Researcher: The target is a fungal cyclin-dependent kinases regulatory subunit, and the binder is a nanobody, numbered sequentially along its chain.

Target: MSYSQPRPRELTPQEKERIFSFREKYYYSPRYSDDHYEYRHVALPRELLKLIPSDYFTENGTFKILTEEEWRGQLGITQSLGWAHYDCHAPEPHILLFRRAKN

Starting nanobody: EVQLQASGGGFVQPGGSLRLSCAASGALSSRGSLGWFRQAPGKEREFVSAIFVGFEGLHYYADSVKGRFTISRDNSKNTVYLQMNSLRAEDTATYYCAWGKWTSGGGEYDYWGQGTQVTVSS

The two are predicted to dock like this:
Amino acid sequence: MSYSQPRPRELTPQEKERIFSFREKYYYSPRYSDDHYEYRHVALPRELLKLIPSDYFTENGTFKILTEEEWRGQLGITQSLGWAHYDCHAPEPHILLFRRAKN
Amino acid sequence: EVQLQASGGGFVQPGGSLRLSCAASGALSSRGSLGWFRQAPGKEREFVSAIFVGFEGLHYYADSVKGRFTISRDNSKNTVYLQMNSLRAEDTATYYCAWGKWTSGGGEYDYWGQGTQVTVSS
Repeated sequence: MSYSQPRPRELTPQEKERIFSFREKYYYSPRYSDDHYEYRHVALPRELLKLIPSDYFTENGTFKILTEEEWRGQLGITQSLGWAHYDCHAPEPHILLFRRAKN
Repeated sequence: EVQLQASGGGFVQPGGSLRLSCAASGALSSRGSLGWFRQAPGKEREFVSAIFVGFEGLHYYADSVKGRFTISRDNSKNTVYLQMNSLRAEDTATYYCAWGKWTSGGGEYDYWGQGTQVTVSS
């Protein structure tokens, strides 16, 4: 996956503390699959979007495709290894779409 | 406990249409997915479509059915529908509906209905 540049900045400690306080309101969908990938969606609370720095988003208001450090390290999304953020759901910008290759 | 009942299967010619229903008993949580799955003889169960309960407008479809199948929900009746158009022989399968919560720790489709048979044959 080739990521757009420049990358979003790291959160300040205060921003991270505030954002991480919402982690119990992150919702993880059941998995589903096709021949090549498993898929999972992650819904963040809508109120969180205004707390996340604007450089995490495209000009259309959807998330940029985030690196694992960004979605795990900065935003506190927790899931097993191998998941990659690959798309957004434009009508619901607070939902991130993840996939993981099947063997 | 959630109980699910799928219905509406039958025999149809290629190019035809069927509408499946999934009636839920018990209260579905405001945050979950009701999904349709299918299994043909000798094949693994595969995902078809799902609708998110508790968030407006979230629907998703397997690539093999996009543009032909439409999922919808009657909020007042705890019922989800799968409208299947332009049916093909490869759509022949037992169709199941299932419910899975979206959780803070990750979810699975834990509640399954009995299947309804769809047969597409000339």

Where is the site?

Modeller: It spans the target's Tyr26 to Pro30 loop, nearby helical residues and a strand surface that includes Tyr32, His41 and Ile95. All structures and outcomes here are computed, so each statement about binding is a prediction from a modelled interface, not a measurement.

Researcher: What does Gly107Gln do in CDR3?

Modeller: It is predicted to impair binding severely. The glycine lightly brushes the target's Tyr28 to Arg31 stretch, and with glutamine no reliable pose emerges. There may be no room for a side chain.

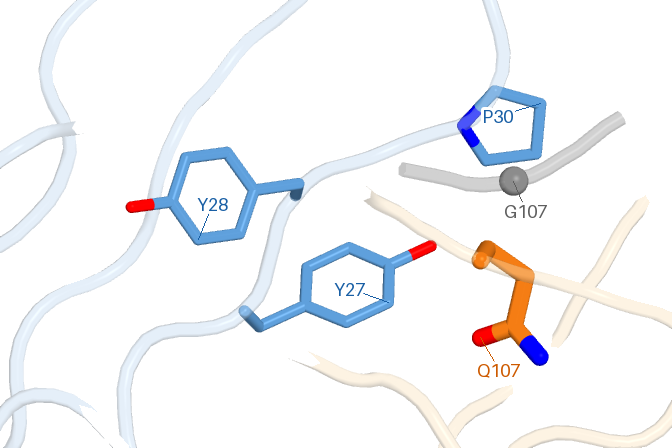
Gly107Gln near target Tyr27, Tyr28 and Pro30, with the old side chain gray, the new one orange and target residues blue. The close-ups each come from a single predicted structure, whose polar contacts are dashed; some don't hold up in repeat predictions, and the text doesn't count them.

Researcher: And Gly107Val?

Modeller: A large drop in affinity is expected, again without a dependable pose. Since polar and hydrophobic replacements both fare badly, the loop probably needs glycine's small size or backbone flexibility.

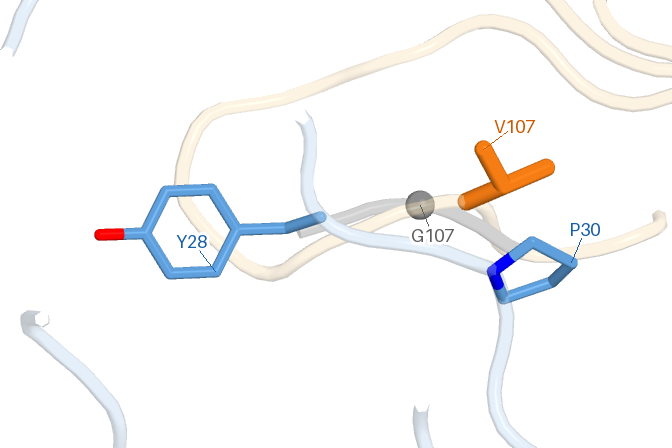
Gly107Val beside target Tyr28 and Pro30.

Researcher: What about Thr103Ile, also in CDR3?

Modeller: Predicted binding is essentially unchanged. Either residue makes a backbone-to-backbone hydrogen bond with target Tyr28, which may explain why the swap matters little. The starting design remains the current lead.

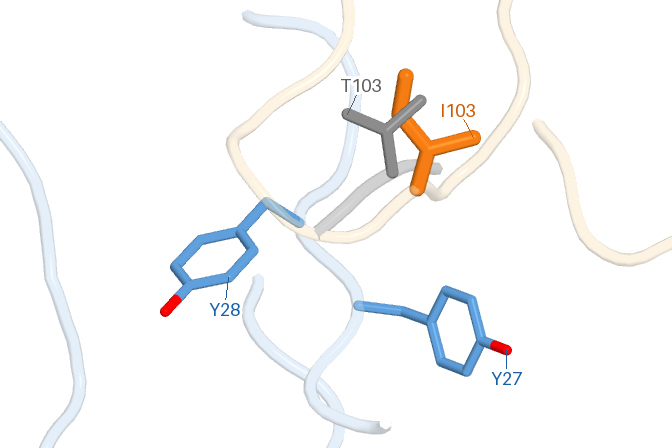
Thr103Ile with target Tyr27 and Tyr28.

Researcher: How does Gly100Phe fare in that loop?

Modeller: It is expected to reduce affinity sharply. Gly100 only grazes target Pro30, and the phenylalanine variant cannot be placed with confidence. The ring may crowd the interface or distort CDR3.

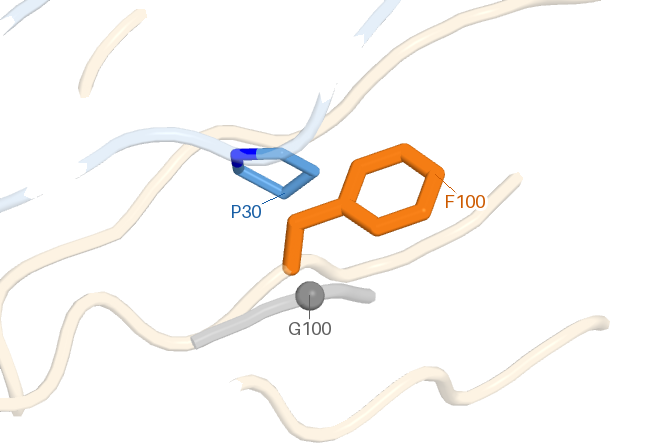
Gly100Phe near target Pro30.

Researcher: What happens with Leu58Phe in CDR2?

Modeller: This edit is predicted to improve binding, and the variant becomes the current lead. Leucine rests against target His89 and Ile95. Phenylalanine keeps His89 and trades Ile95 for His41 and Leu97. A broad, flat ring plausibly fits this patch of histidines and aliphatic side chains better.

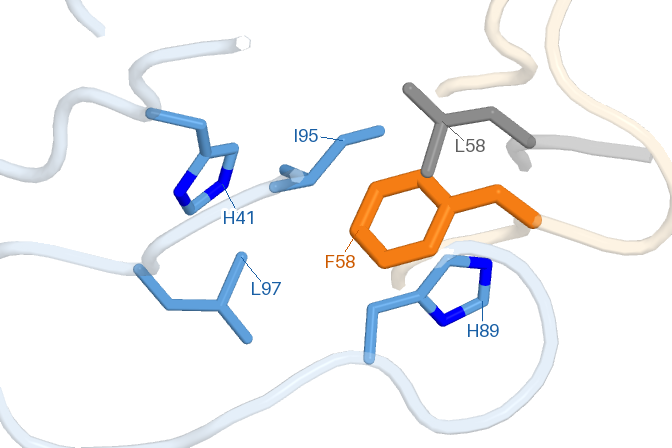
Leu58Phe among target His41, His89, Ile95 and Leu97.

Researcher: And Gly106Thr in CDR3?

Modeller: It is predicted to impair binding. A faint contact with target Tyr28 gives way to a faint one with Arg40, while binder Trp102 picks up target Ile95. These contacts do not explain the loss.

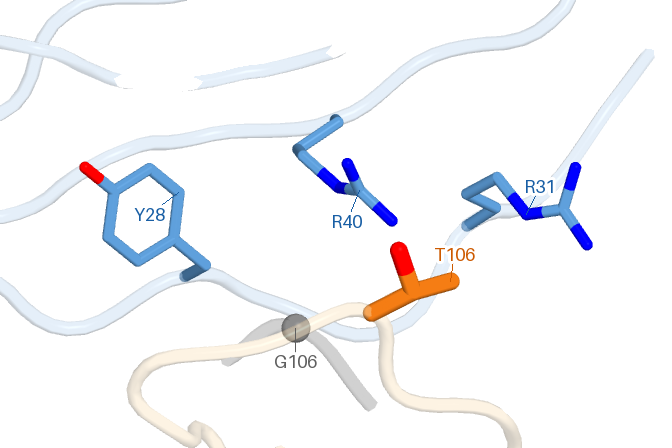
Gly106Thr with target Tyr28, Arg31 and Arg40.

Researcher: What of Arg31Val in the binder's CDR1?

Modeller: Affinity is expected to stay about the same, so arginine is retained. Both side chains lie against target Tyr27, suggesting that this contact does not need a positive charge.

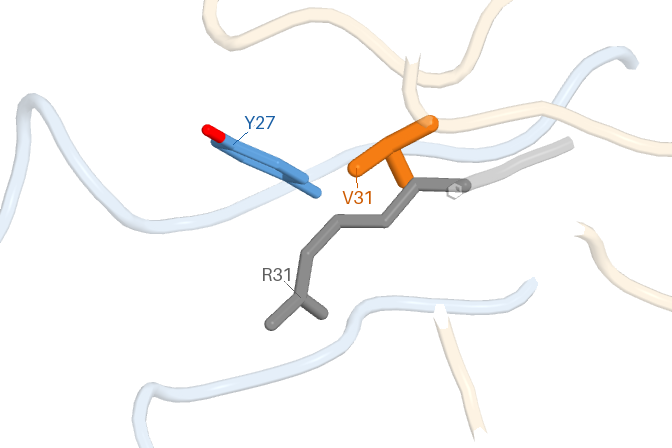
Binder Arg31Val against target Tyr27.

Researcher: What does Phe58Tyr do?

Modeller: It is expected to enhance affinity, and the current lead now carries Tyr58. The ring still meets target His41 and His89, exchanges Leu97 for Glu92 and Ile95, and gains a hydrogen bond to His41. The hydroxyl probably supplies a polar anchor while preserving aromatic packing.

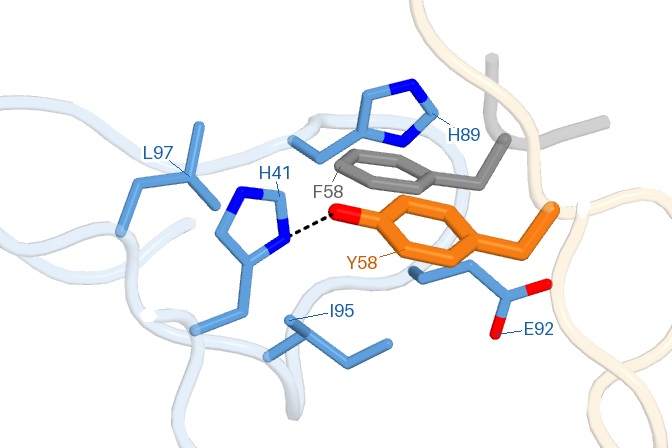
Phe58Tyr among target His41, His89, Glu92, Ile95 and Leu97.

Researcher: And Tyr58His?

Modeller: No appreciable change in binding is predicted, so tyrosine stays. Histidine keeps the hydrogen bond to target His41 but no longer packs against it. It still touches His89, Glu92 and Ile95 and adds hydrogen bonding with Glu92, while binder Glu56 gains a salt bridge to target Arg46. Either polar ring seems to suit the position.

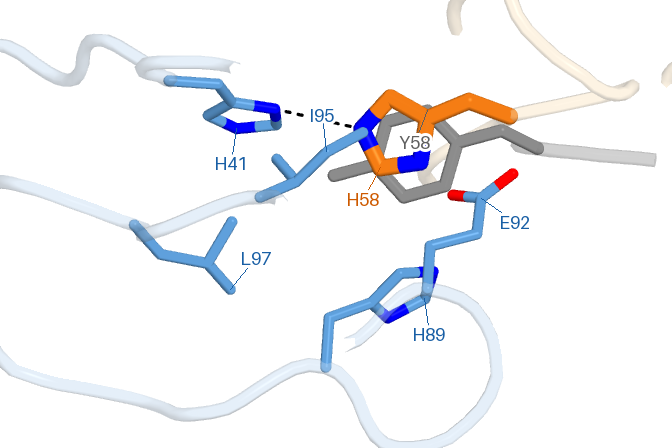
Tyr58His among target His41, His89, Glu92, Ile95 and Leu97.

Researcher: How does Gly100Val compare with the current lead?

Modeller: It is predicted to impair binding greatly. In place of glycine's slight touch on target Pro30, there is no trustworthy pose, just as with phenylalanine. Even a modest side chain appears to be too much here.

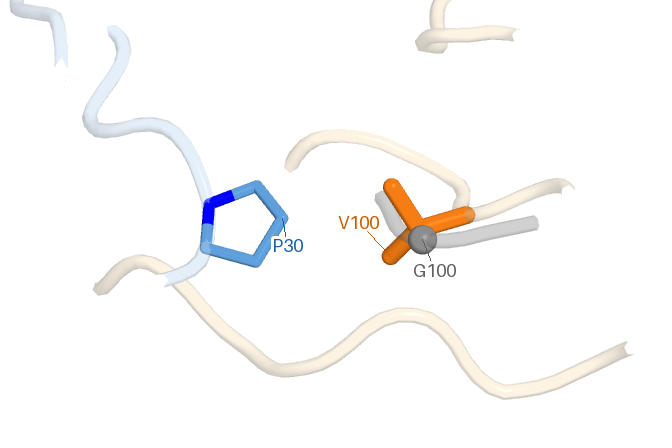
Gly100Val near target Pro30.

Researcher: What about Ser33Tyr in the binder's CDR1?

Modeller: Expect much reduced affinity. Serine scarcely reaches target Pro30, whereas tyrosine lies along Tyr27 to Pro30 and hydrogen-bonds to the Tyr27 backbone. But the nanobody shifts, losing the Tyr58 hydrogen bond and Phe52 packing at target His41. Binder Glu44 also loses its salt bridge to target Lys102 and nears the similarly charged Asp35. The added bulk seems to displace more valuable contacts.

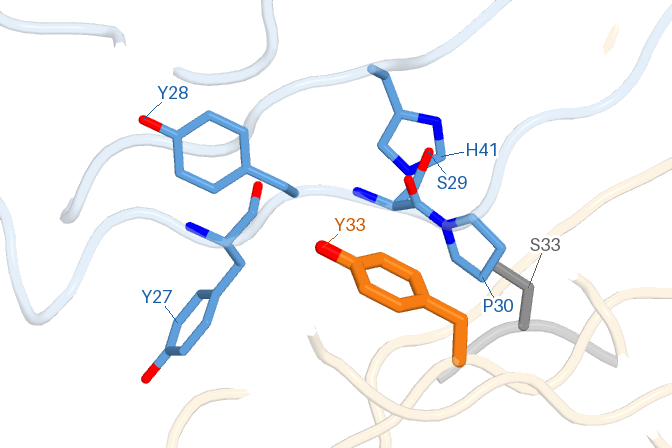
Binder Ser33Tyr with target Tyr27 to Pro30 and His41.

Researcher: And Tyr109Arg in CDR3?

Modeller: That is predicted to impair binding substantially. Arginine contacts target Pro30 as tyrosine does, yet the pose moves and binder Phe52 and Tyr58 lose their hold on target His41. An aromatic ring against proline may help set the nanobody's orientation.

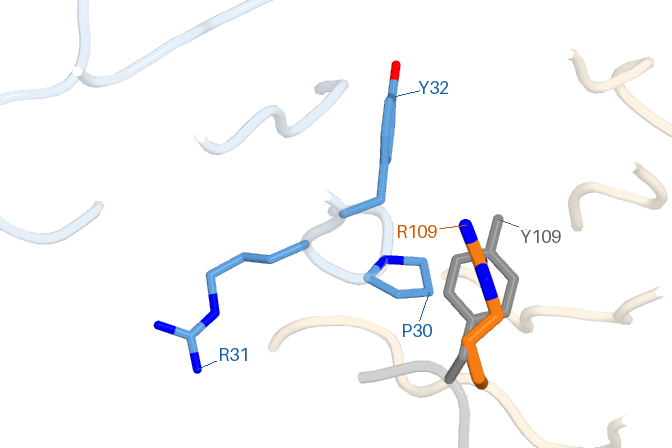
Tyr109Arg with target Pro30, Arg31 and Tyr32.

Researcher: What does the neighbouring edit Glu108Arg do?

Modeller: It is expected to reduce affinity. Glutamate forms a salt bridge with the target's Arg31, and arginine puts a positive charge there instead, so repulsion is a likely cause. Binder Phe52 and Tyr58 also stop packing against target His41, although binder Phe55 reaches target Tyr27.

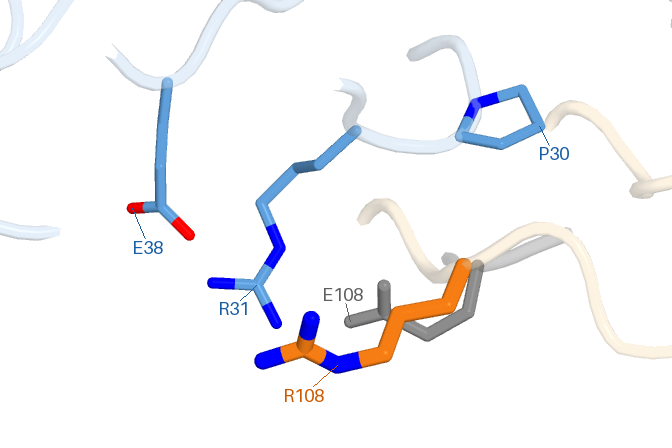
Glu108Arg with target Pro30, Arg31 and Glu38.

Researcher: How about Ser104Asn in CDR3?

Modeller: The edit is predicted to improve binding and joins Tyr58 in the current lead. Serine only skims target Tyr26 and Tyr28. Asparagine hydrogen-bonds to the backbone of Arg23 and Tyr26 and leans on Glu24, so its longer reach and amide group likely suit the exposed backbone. Binder Glu56 also gains a salt bridge to target Arg46, though it approaches the negative Glu92.

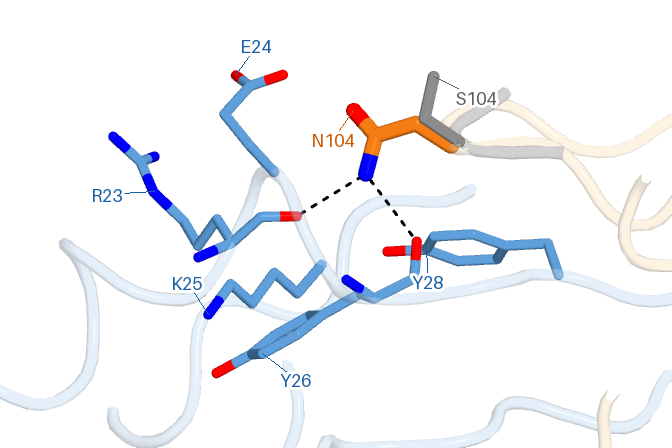
Ser104Asn beside target Arg23 to Tyr26 and Tyr28.

Researcher: And Trp102Phe?

Modeller: Reduced affinity is expected. Tryptophan spans target Tyr27 to Pro30, His41 and Ala43, while phenylalanine covers only Tyr27 to Ser29. Binder Thr103 and Asn104 lose their hydrogen bonds to target Tyr28 and Arg23, respectively. Despite some new packing elsewhere, the smaller ring apparently cannot bridge loop and strand.

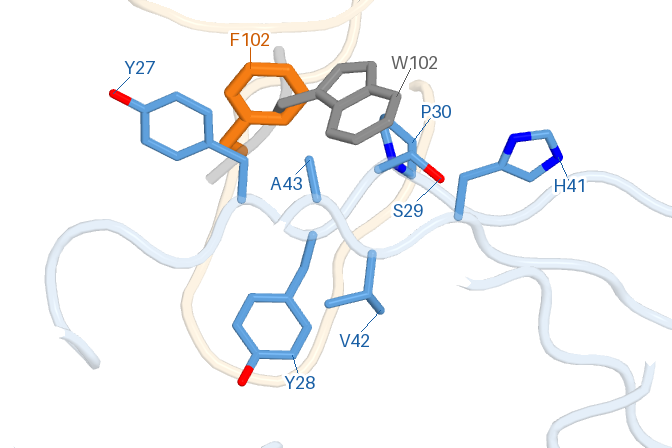
Trp102Phe with target Tyr27 to Pro30 and His41 to Ala43.

Researcher: What happens with Tyr58Leu?

Modeller: Restoring the original leucine is predicted to impair binding heavily. Of tyrosine's target partners, only His89 remains, and the His41 hydrogen bond is gone. Binder Arg31 also leaves target Tyr27, and binder Glu46 nears the like-charged target Asp35, though binder Phe47 and Phe55 find new packing. This fits a preference for a ring at position 58.

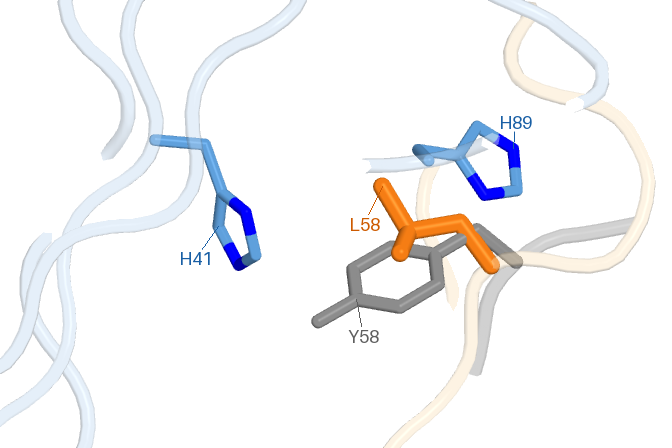
Tyr58Leu near target His41 and His89, with the old binder laid onto the new pose.

Researcher: Which design is best overall?

Modeller: Leu58Tyr/Ser104Asn is expected to enhance affinity greatly over the start, although its modelled interface is only moderately confident.

Its sequence: EVQLQASGGGFVQPGGSLRLSCAASGALSSRGSLGWFRQAPGKEREFVSAIFVGFEGYHYYADSVKGRFTISRDNSKNTVYLQMNSLRAEDTATYYCAWGKWTNGGGEYDYWGQGTQVTVSS

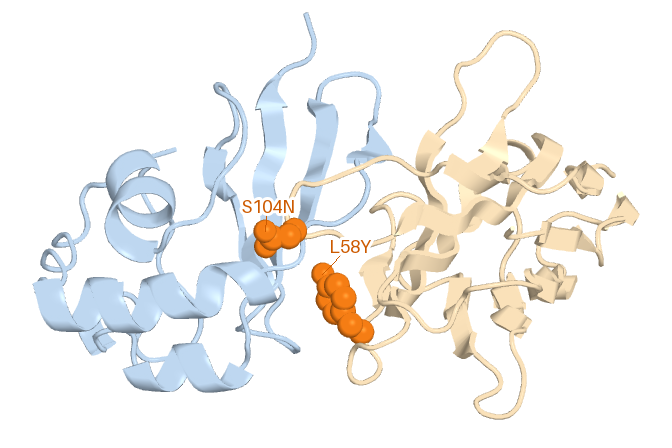
The final complex, with the target pale blue, the binder pale orange and side chains that differ from the start as orange spheres.

Researcher: So what does this target want from a binder?

Modeller: The predictions favor a polar aromatic, tyrosine or histidine, at binder position 58 to engage target His41 and His89. In CDR3 they favor tryptophan at 102 bridging loop and strand, asparagine at 104 bonding to target backbone, glutamate at 108 facing target Arg31, and tyrosine at 109 against target Pro30. Framework Phe37, Phe47 and Tyr60 cover target Tyr32, though no variant tests them. Binder positions 31 and 103 tolerate the hydrophobic replacements tried.

The predictions argue against replacing the binder's glycines at 100, 106 and 107, adding bulk at 33, placing arginine at 108 or 109, or shrinking the ring at 102. New local contacts appear to be a poor trade when they pull the nanobody away from target His41.